A phenylalanine, set among leucines and flanked by charged side chains, marks the binding site on this pentatricopeptide repeat-containing protein from Pentapetalae. The sequence shown may be one domain of the protein, and the binder is a 64-residue helical miniprotein.

Target: MLTFGKKKLIGGVEKLFSDLIKEGLQPDTRAYTELIGAYLKVDRIDKAMETYELMKASGCIPDELTLTIMIRNLESAGRDELSAIIKNDCAQYLDYPNKFLNEVARKYVSS

Starting binder: MSKAQEKRISMAKEVLRPLVPGDDEAYDEIVEEGKKMSDNELLSFVIRLFIAYVEKEERRERNQ

Backbone model:
């Protein structure tokens, strides 16, 4: 077997993640964000959302990087309904959520 | 390297082989690097290899 499809290979990443959790891994914000990024890379939006919710349930606070990659990738995929959920969370986690959302939406040089 | 770390690299090997195309020497080097890592580092390493693999395949598809 010389090549696996990316959907099958992400399954291996999923298994490693699950096995490490079972062995006591407490993923940090970076690990969750990278896993979210991997799911988005292979167009597994359902799993990216699931991982985002797991991140929150674990007590890891989404930061601006996590929120940015979620919003931009969900909108690029035409999933504005899911992006709205992420945007609603911004008020919970960020000090200046409207400023952040304007920056994510704009191509202007920020002041 | 602890016995727990050896167990965790053993779990990672199932996903590593298809992510590291090429000869056994390249694979062995990747495995040796993984043995030196914490669990968060190992997970991040495997995820980054996966993303690199997908990007390489995307470049091949664009260039064909």
């Amino acid at each position: 077997m010389l090549t696996f499809g990316k959907k099958k290979l992400i399954g291996g990443v999923e298994k490693l993640f699950s096995d490490l959790i079972k062995e006591g891994l407490q993923p940090d914000t970076r690990a969750y964000t990278e896993l979210i990024g991997a799911y988005l890379k292979v167009d597994r939006i359902d799993k990216a959302m699931e991982t985002y919710e797991l991140m929150k349930a674990s007590g890891c606070i989404p930061d601006e990087l996590t929120l940015t990659i979620m919003i931009r990738n969900l909108e690029s995929a035409g999933r504005d309904e899911l992006s709205a959920i992420i945007k609603n969370d911004c008020a919970q986690y960020l000090d200046y959520p409207n400023k952040f959302l304007n920056e994510v939406a704009r191509k202007y040089v920020s002041s | 390297m602890s016995k727990a770390q050896e167990k965790r690299i053993s779990m990672a090997k199932e996903v590593l082989r298809p992510l590291v195309p090429g000869d056994d020497e390249a694979y062995d080097e990747i495995v040796e690097e993984g043995k030196k890592m914490s669990d968060n580092e190992l997970l991040s390493f495997v995820i980054r290899l996966f993303i690199a693999y997908v990007e390489k395949e995307e470049r091949r598809e664009r260039n064909q």

All structures and effects described here come from prediction rather than measurement, and real binding may differ.

The binder meets the target with its first and third helices. Its Leu43 rests on the target's Phe17, and its Ile47 and Phe50 continue the nonpolar surface along helix 3.

The first candidate carries S44A in helix 3, where the binder's serine hydrogen-bonds to the target's Glu34. The edit is computed to be favorable and is kept. Alanine packs on the target's Arg30, while the binder's Leu43 gains contact with the target's Leu20 and Ala31. A small, helix-favoring side chain may let the surfaces settle together, outweighing the lost hydrogen bond.

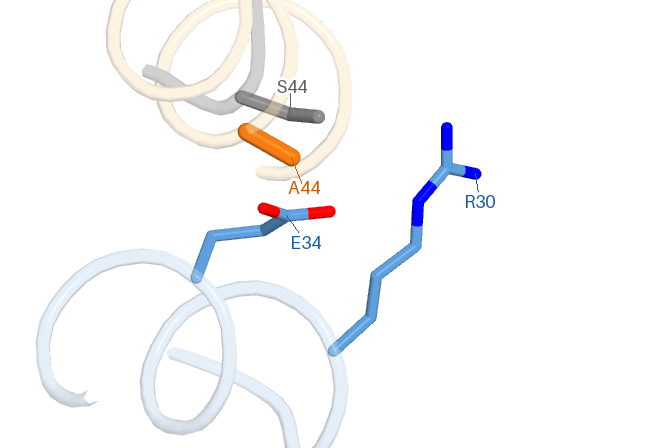
S44A beside target Arg30 and Glu34, with the old side chain gray, the new one orange and target residues blue. The close-ups each come from a single predicted structure, whose polar contacts are dashed; some don't hold up in repeat predictions, and the text doesn't count them.

The next candidate combines R8M and M11L in helix 1. Arg8 only grazes the target's Leu20, and Met11 lies against its Asp19 and Leu20. Predicted affinity rises, and both edits are carried forward. Met8 packs on the target's Leu16 and Leu20, and Leu11 on its Val13 and Leu16. Nonpolar side chains plausibly suit this greasy stretch, although neither edit can be credited separately.

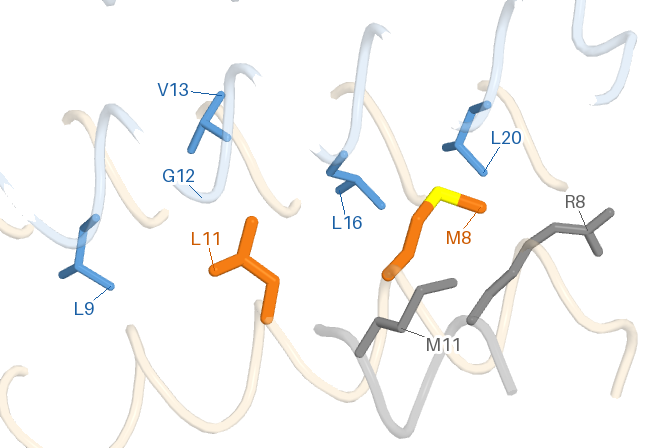
R8M and M11L near target Val13, Leu16 and Leu20, with the old binder laid onto the new pose.

Further along helix 1, V15I enlarges a valine that touches the target's Leu9. This candidate is predicted to bind more tightly and becomes the best design so far. Isoleucine has the same partner, so its extra carbon may simply fill the space better.

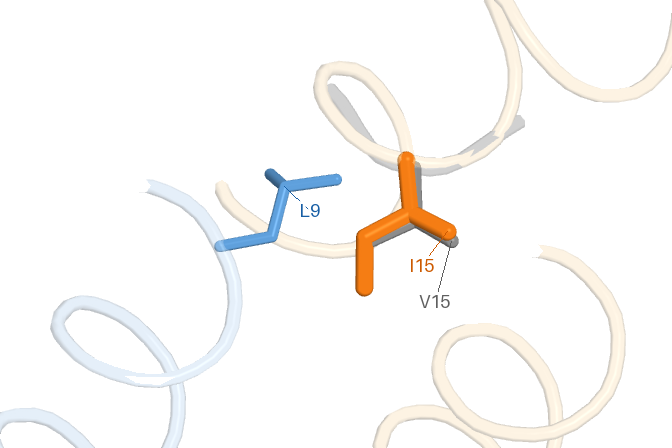
V15I beside target Leu9.

K56A removes a helix 3 lysine that has no lasting contact with the target. Predicted affinity is essentially unchanged, and the edit is set aside. Alanine makes no steady contact either, consistent with a position outside the interface.

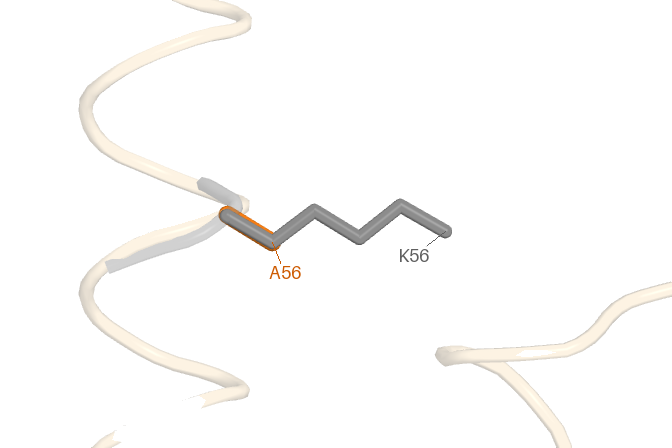
K56A, with no target residue close enough to draw.

In helix 2, E25K reverses the charge of a glutamate that also lacks a steady partner on the target. The candidate performs about the same in silico, so Glu25 stays. The lysine likewise finds no partner, and its charge is probably too distant to matter.

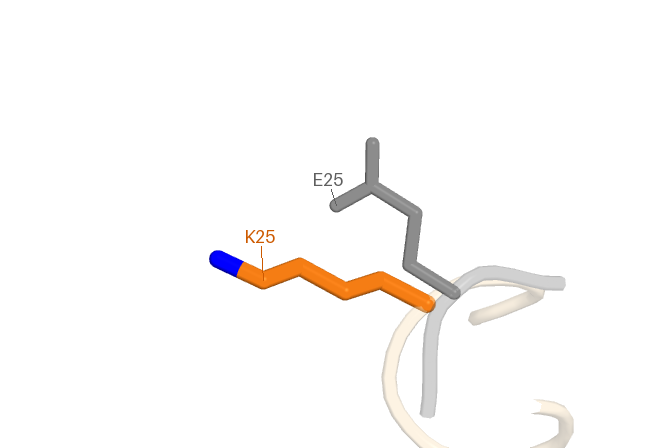
E25K, with no target residue within drawing range.

K7H replaces the helix 1 lysine that forms a salt bridge with the target's Glu23. The edit is expected to reduce affinity and is dropped. Histidine merely brushes the target's Leu16. Shorter and mostly uncharged at neutral pH, it is probably a poor substitute beside an acidic residue.

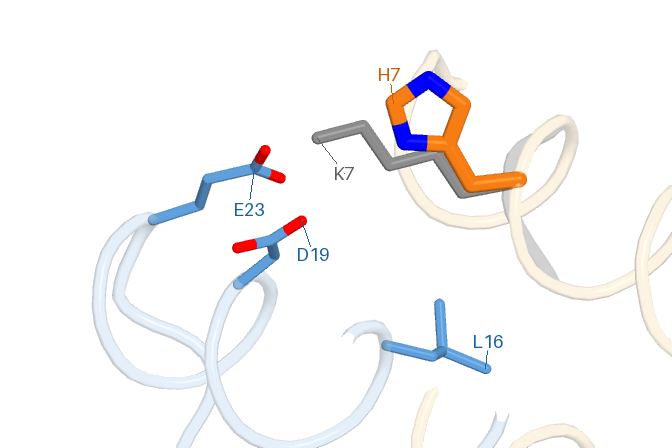
K7H near target Leu16, Asp19 and Glu23.

A44Y puts an aromatic ring in place of the alanine resting on the target's Arg30. Predicted affinity falls sharply, and alanine is retained. Tyrosine hydrogen-bonds to Arg30 and packs on it and Glu34, but the binder's Leu43 loses the target's Leu20, and its Ile47 loses Val13 and Phe17. The ring seems to prop the helix away from the nonpolar patch, so local gains come at a greater cost nearby.

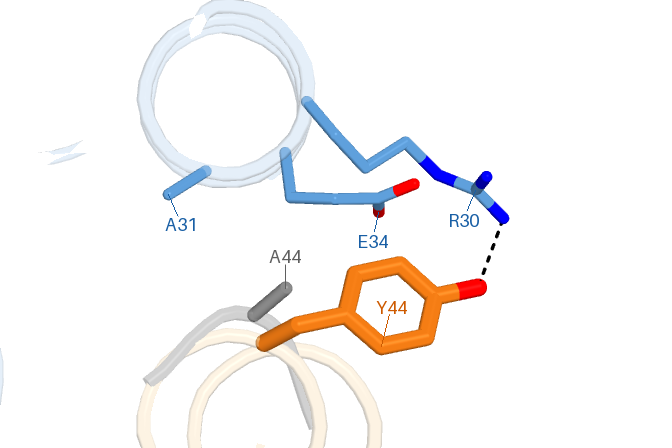
A44Y near target Arg30, Ala31 and Glu34.

Toward the end of helix 3, E57Y changes a glutamate that scarcely reaches the target's Thr3. This candidate underperforms the best design so far in silico and is discarded. Tyrosine does pack on the target's Leu2, and the contacts do not explain the decline.

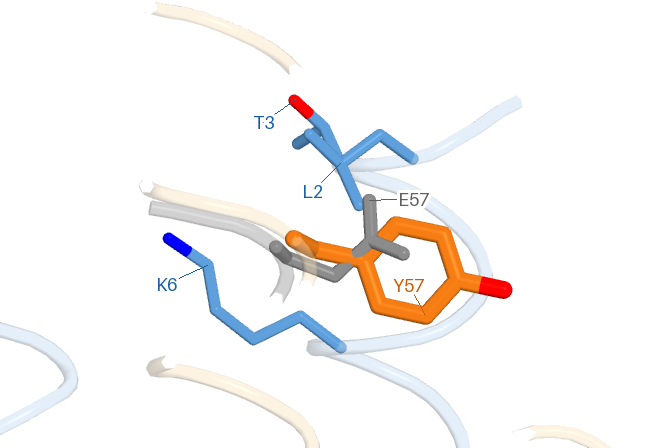
E57Y near target Leu2, Thr3 and Lys6.

L43V shortens the binder's leucine that nestles among the target's Phe17, Leu20, Pro27 and Ala31. The candidate is predicted to bind more weakly, so leucine stays. Valine holds Phe17 and Leu20 but no longer reaches Pro27 or Ala31. It probably leaves the pocket partly empty, and its branching near the backbone is less suited to a helix.

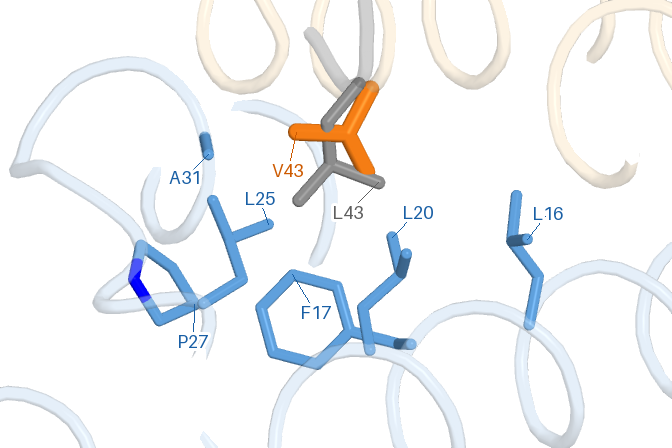
L43V among target Phe17, Leu20, Pro27 and Ala31.

E58W exchanges a helix 3 glutamate, salt-bridged to the target's Lys41, for tryptophan. The edit is computed to be unfavorable and is not adopted. Tryptophan finds no steady contact. The binder's Glu55 picks up a salt bridge to Lys41, but this apparently does not make up for the loss.

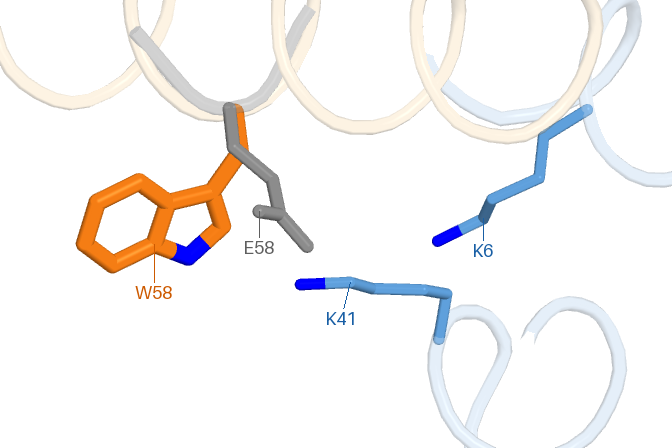
E58W near target Lys6 and Lys41.

V46T introduces a hydroxyl at a helix 3 valine that lightly touches the target's Leu16. The computed effect is neutral, and valine remains. Threonine has a similar shape and makes the same glancing contact, which may be why its polarity is tolerated.

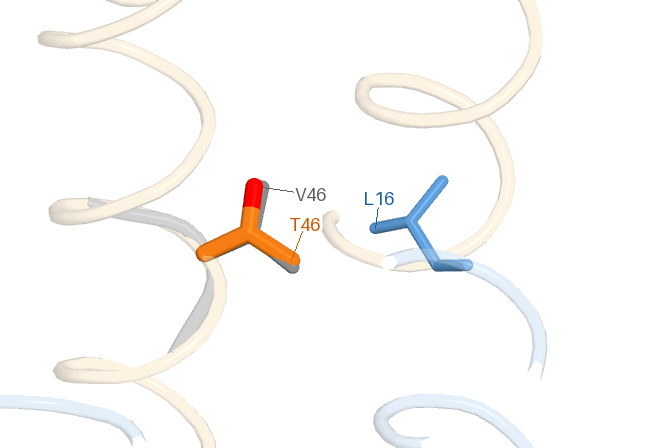
V46T beside target Leu16.

E55G strips away a helix 3 side chain that packs on the target's Lys41. Predicted affinity holds roughly steady, and the best design so far stands. Glycine hardly touches Lys41, while the binder's Val54 gains contact with the target's Val42. The packing of Glu55 appears dispensable, perhaps because Glu58 is there to pair with the lysine.

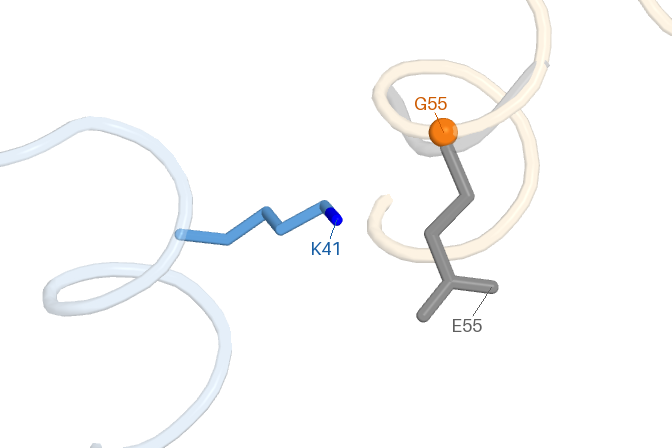
E55G beside target Lys41.

A44L returns to the alanine on the target's Arg30, this time with a larger aliphatic side chain. It is expected to reduce affinity and is left behind. Leucine packs on Arg30 and Glu34, but the binder's Asn40 loses its packing on the target's Pro27 and Asp28, and its Ile47 loses Val13. As with tyrosine, bulk here seems to disturb the fit of neighboring residues.

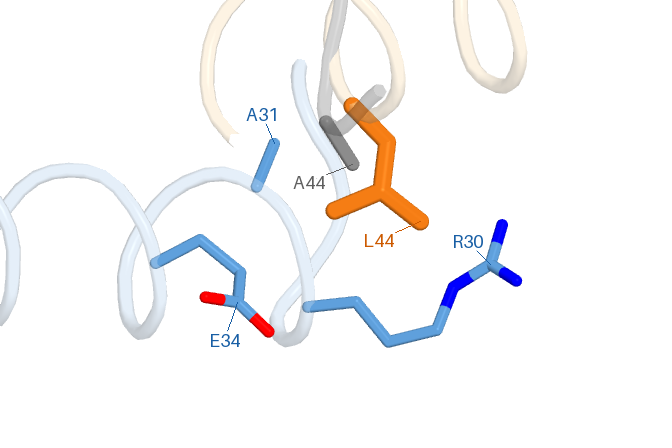
A44L near target Arg30, Ala31 and Glu34.

K7R substitutes arginine for the lysine paired with the target's Glu23. The candidate is predicted to bind about as tightly, and lysine is kept. Arginine bridges to both Asp19 and Glu23 of the target. Taken with the histidine result, this suggests that a long, positive side chain matters, while an added salt bridge brings little.

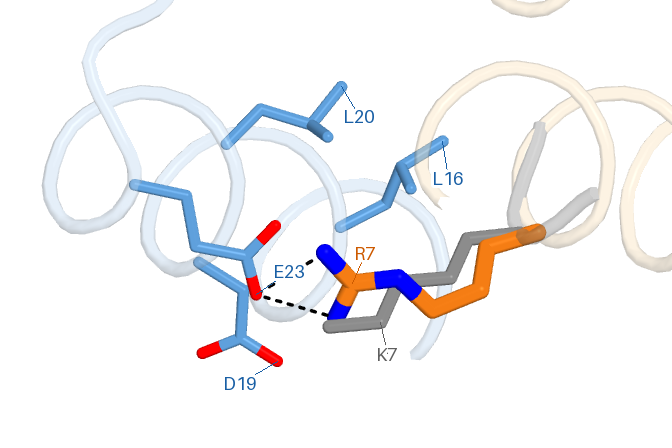
K7R near target Asp19 and Glu23.

L43P and R48Q are made together in helix 3. Leu43 fills the pocket by the target's Phe17, and Arg48 forms a salt bridge with its Glu34. The pair is computed to be strongly unfavorable and is rejected. No reliable binding pose emerges, so new contacts cannot be assigned. Proline may disrupt the helix and glutamine cannot form the salt bridge, but their shares of the damage are unknown.

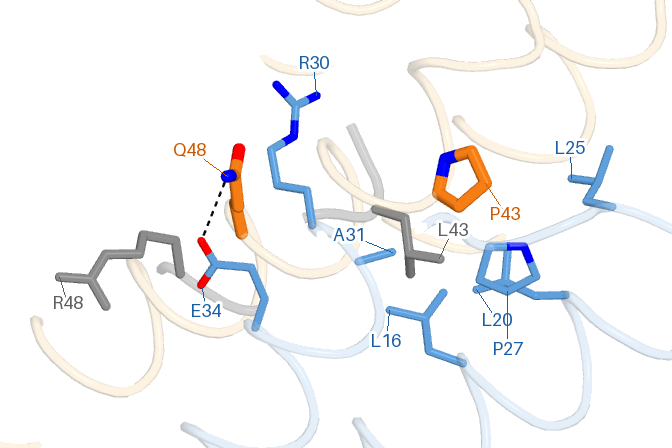
L43P and R48Q near target Leu20, Pro27, Ala31 and Glu34.

Another helix 3 candidate joins N40I with I51M. Asn40 hydrogen-bonds to the target's backbone at Gln26 and Asp28, and Ile51 packs on its Ala38. The candidate underperforms by a wide margin in silico, and neither edit is kept. Ile40 packs on the target's Leu25 and Asp28, Met51 touches its Gly37, Ala38 and Lys41, and the binder's Ile47 loses Val13. Isoleucine's side chain cannot supply the hydrogen bonds, a plausible cause, though methionine may also contribute.

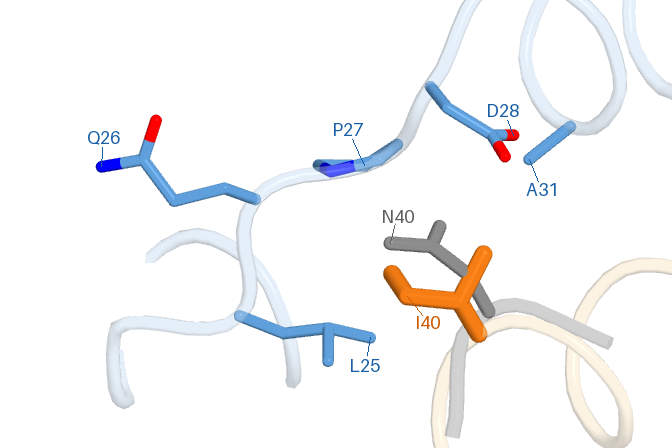
N40I beside target Leu25, Gln26, Pro27 and Asp28.

The best design overall carries R8M, M11L, V15I and S44A. It has a confidently modelled interface and is predicted to bind much more tightly than the starting binder.

Final binder: MSKAQEKMISLAKEILRPLVPGDDEAYDEIVEEGKKMSDNELLAFVIRLFIAYVEKEERRERNQ

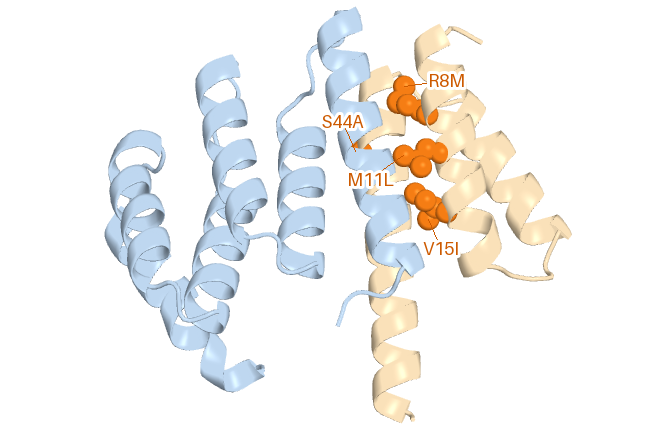
The final complex, with the target pale blue, the binder pale orange and the changed side chains as orange spheres.

Against this target, the predictions favor a close-fitting nonpolar center. The binder's Met8, Leu11 and Ile15 cover the target's helical face from Leu9 to Leu20, and its Leu43 fills the pocket between the target's Phe17 and Ala31. The binder's Ile47 and Phe50 extend that packing, though neither is tested by an edit. Position 44 does best with a small side chain, alanine.

Around this center, the predictions favor complementary polar groups: lysine or arginine at binder position 7 for the target's Glu23, and glutamate at 58 for its Lys41. Asn40 and Arg48 of the binder also seem worth keeping, although each is changed only alongside another edit. The changes to avoid are bulk at 44, a shorter side chain at 43, histidine at 7, the aromatic rings tried at 57 and 58, and probably proline within helix 3.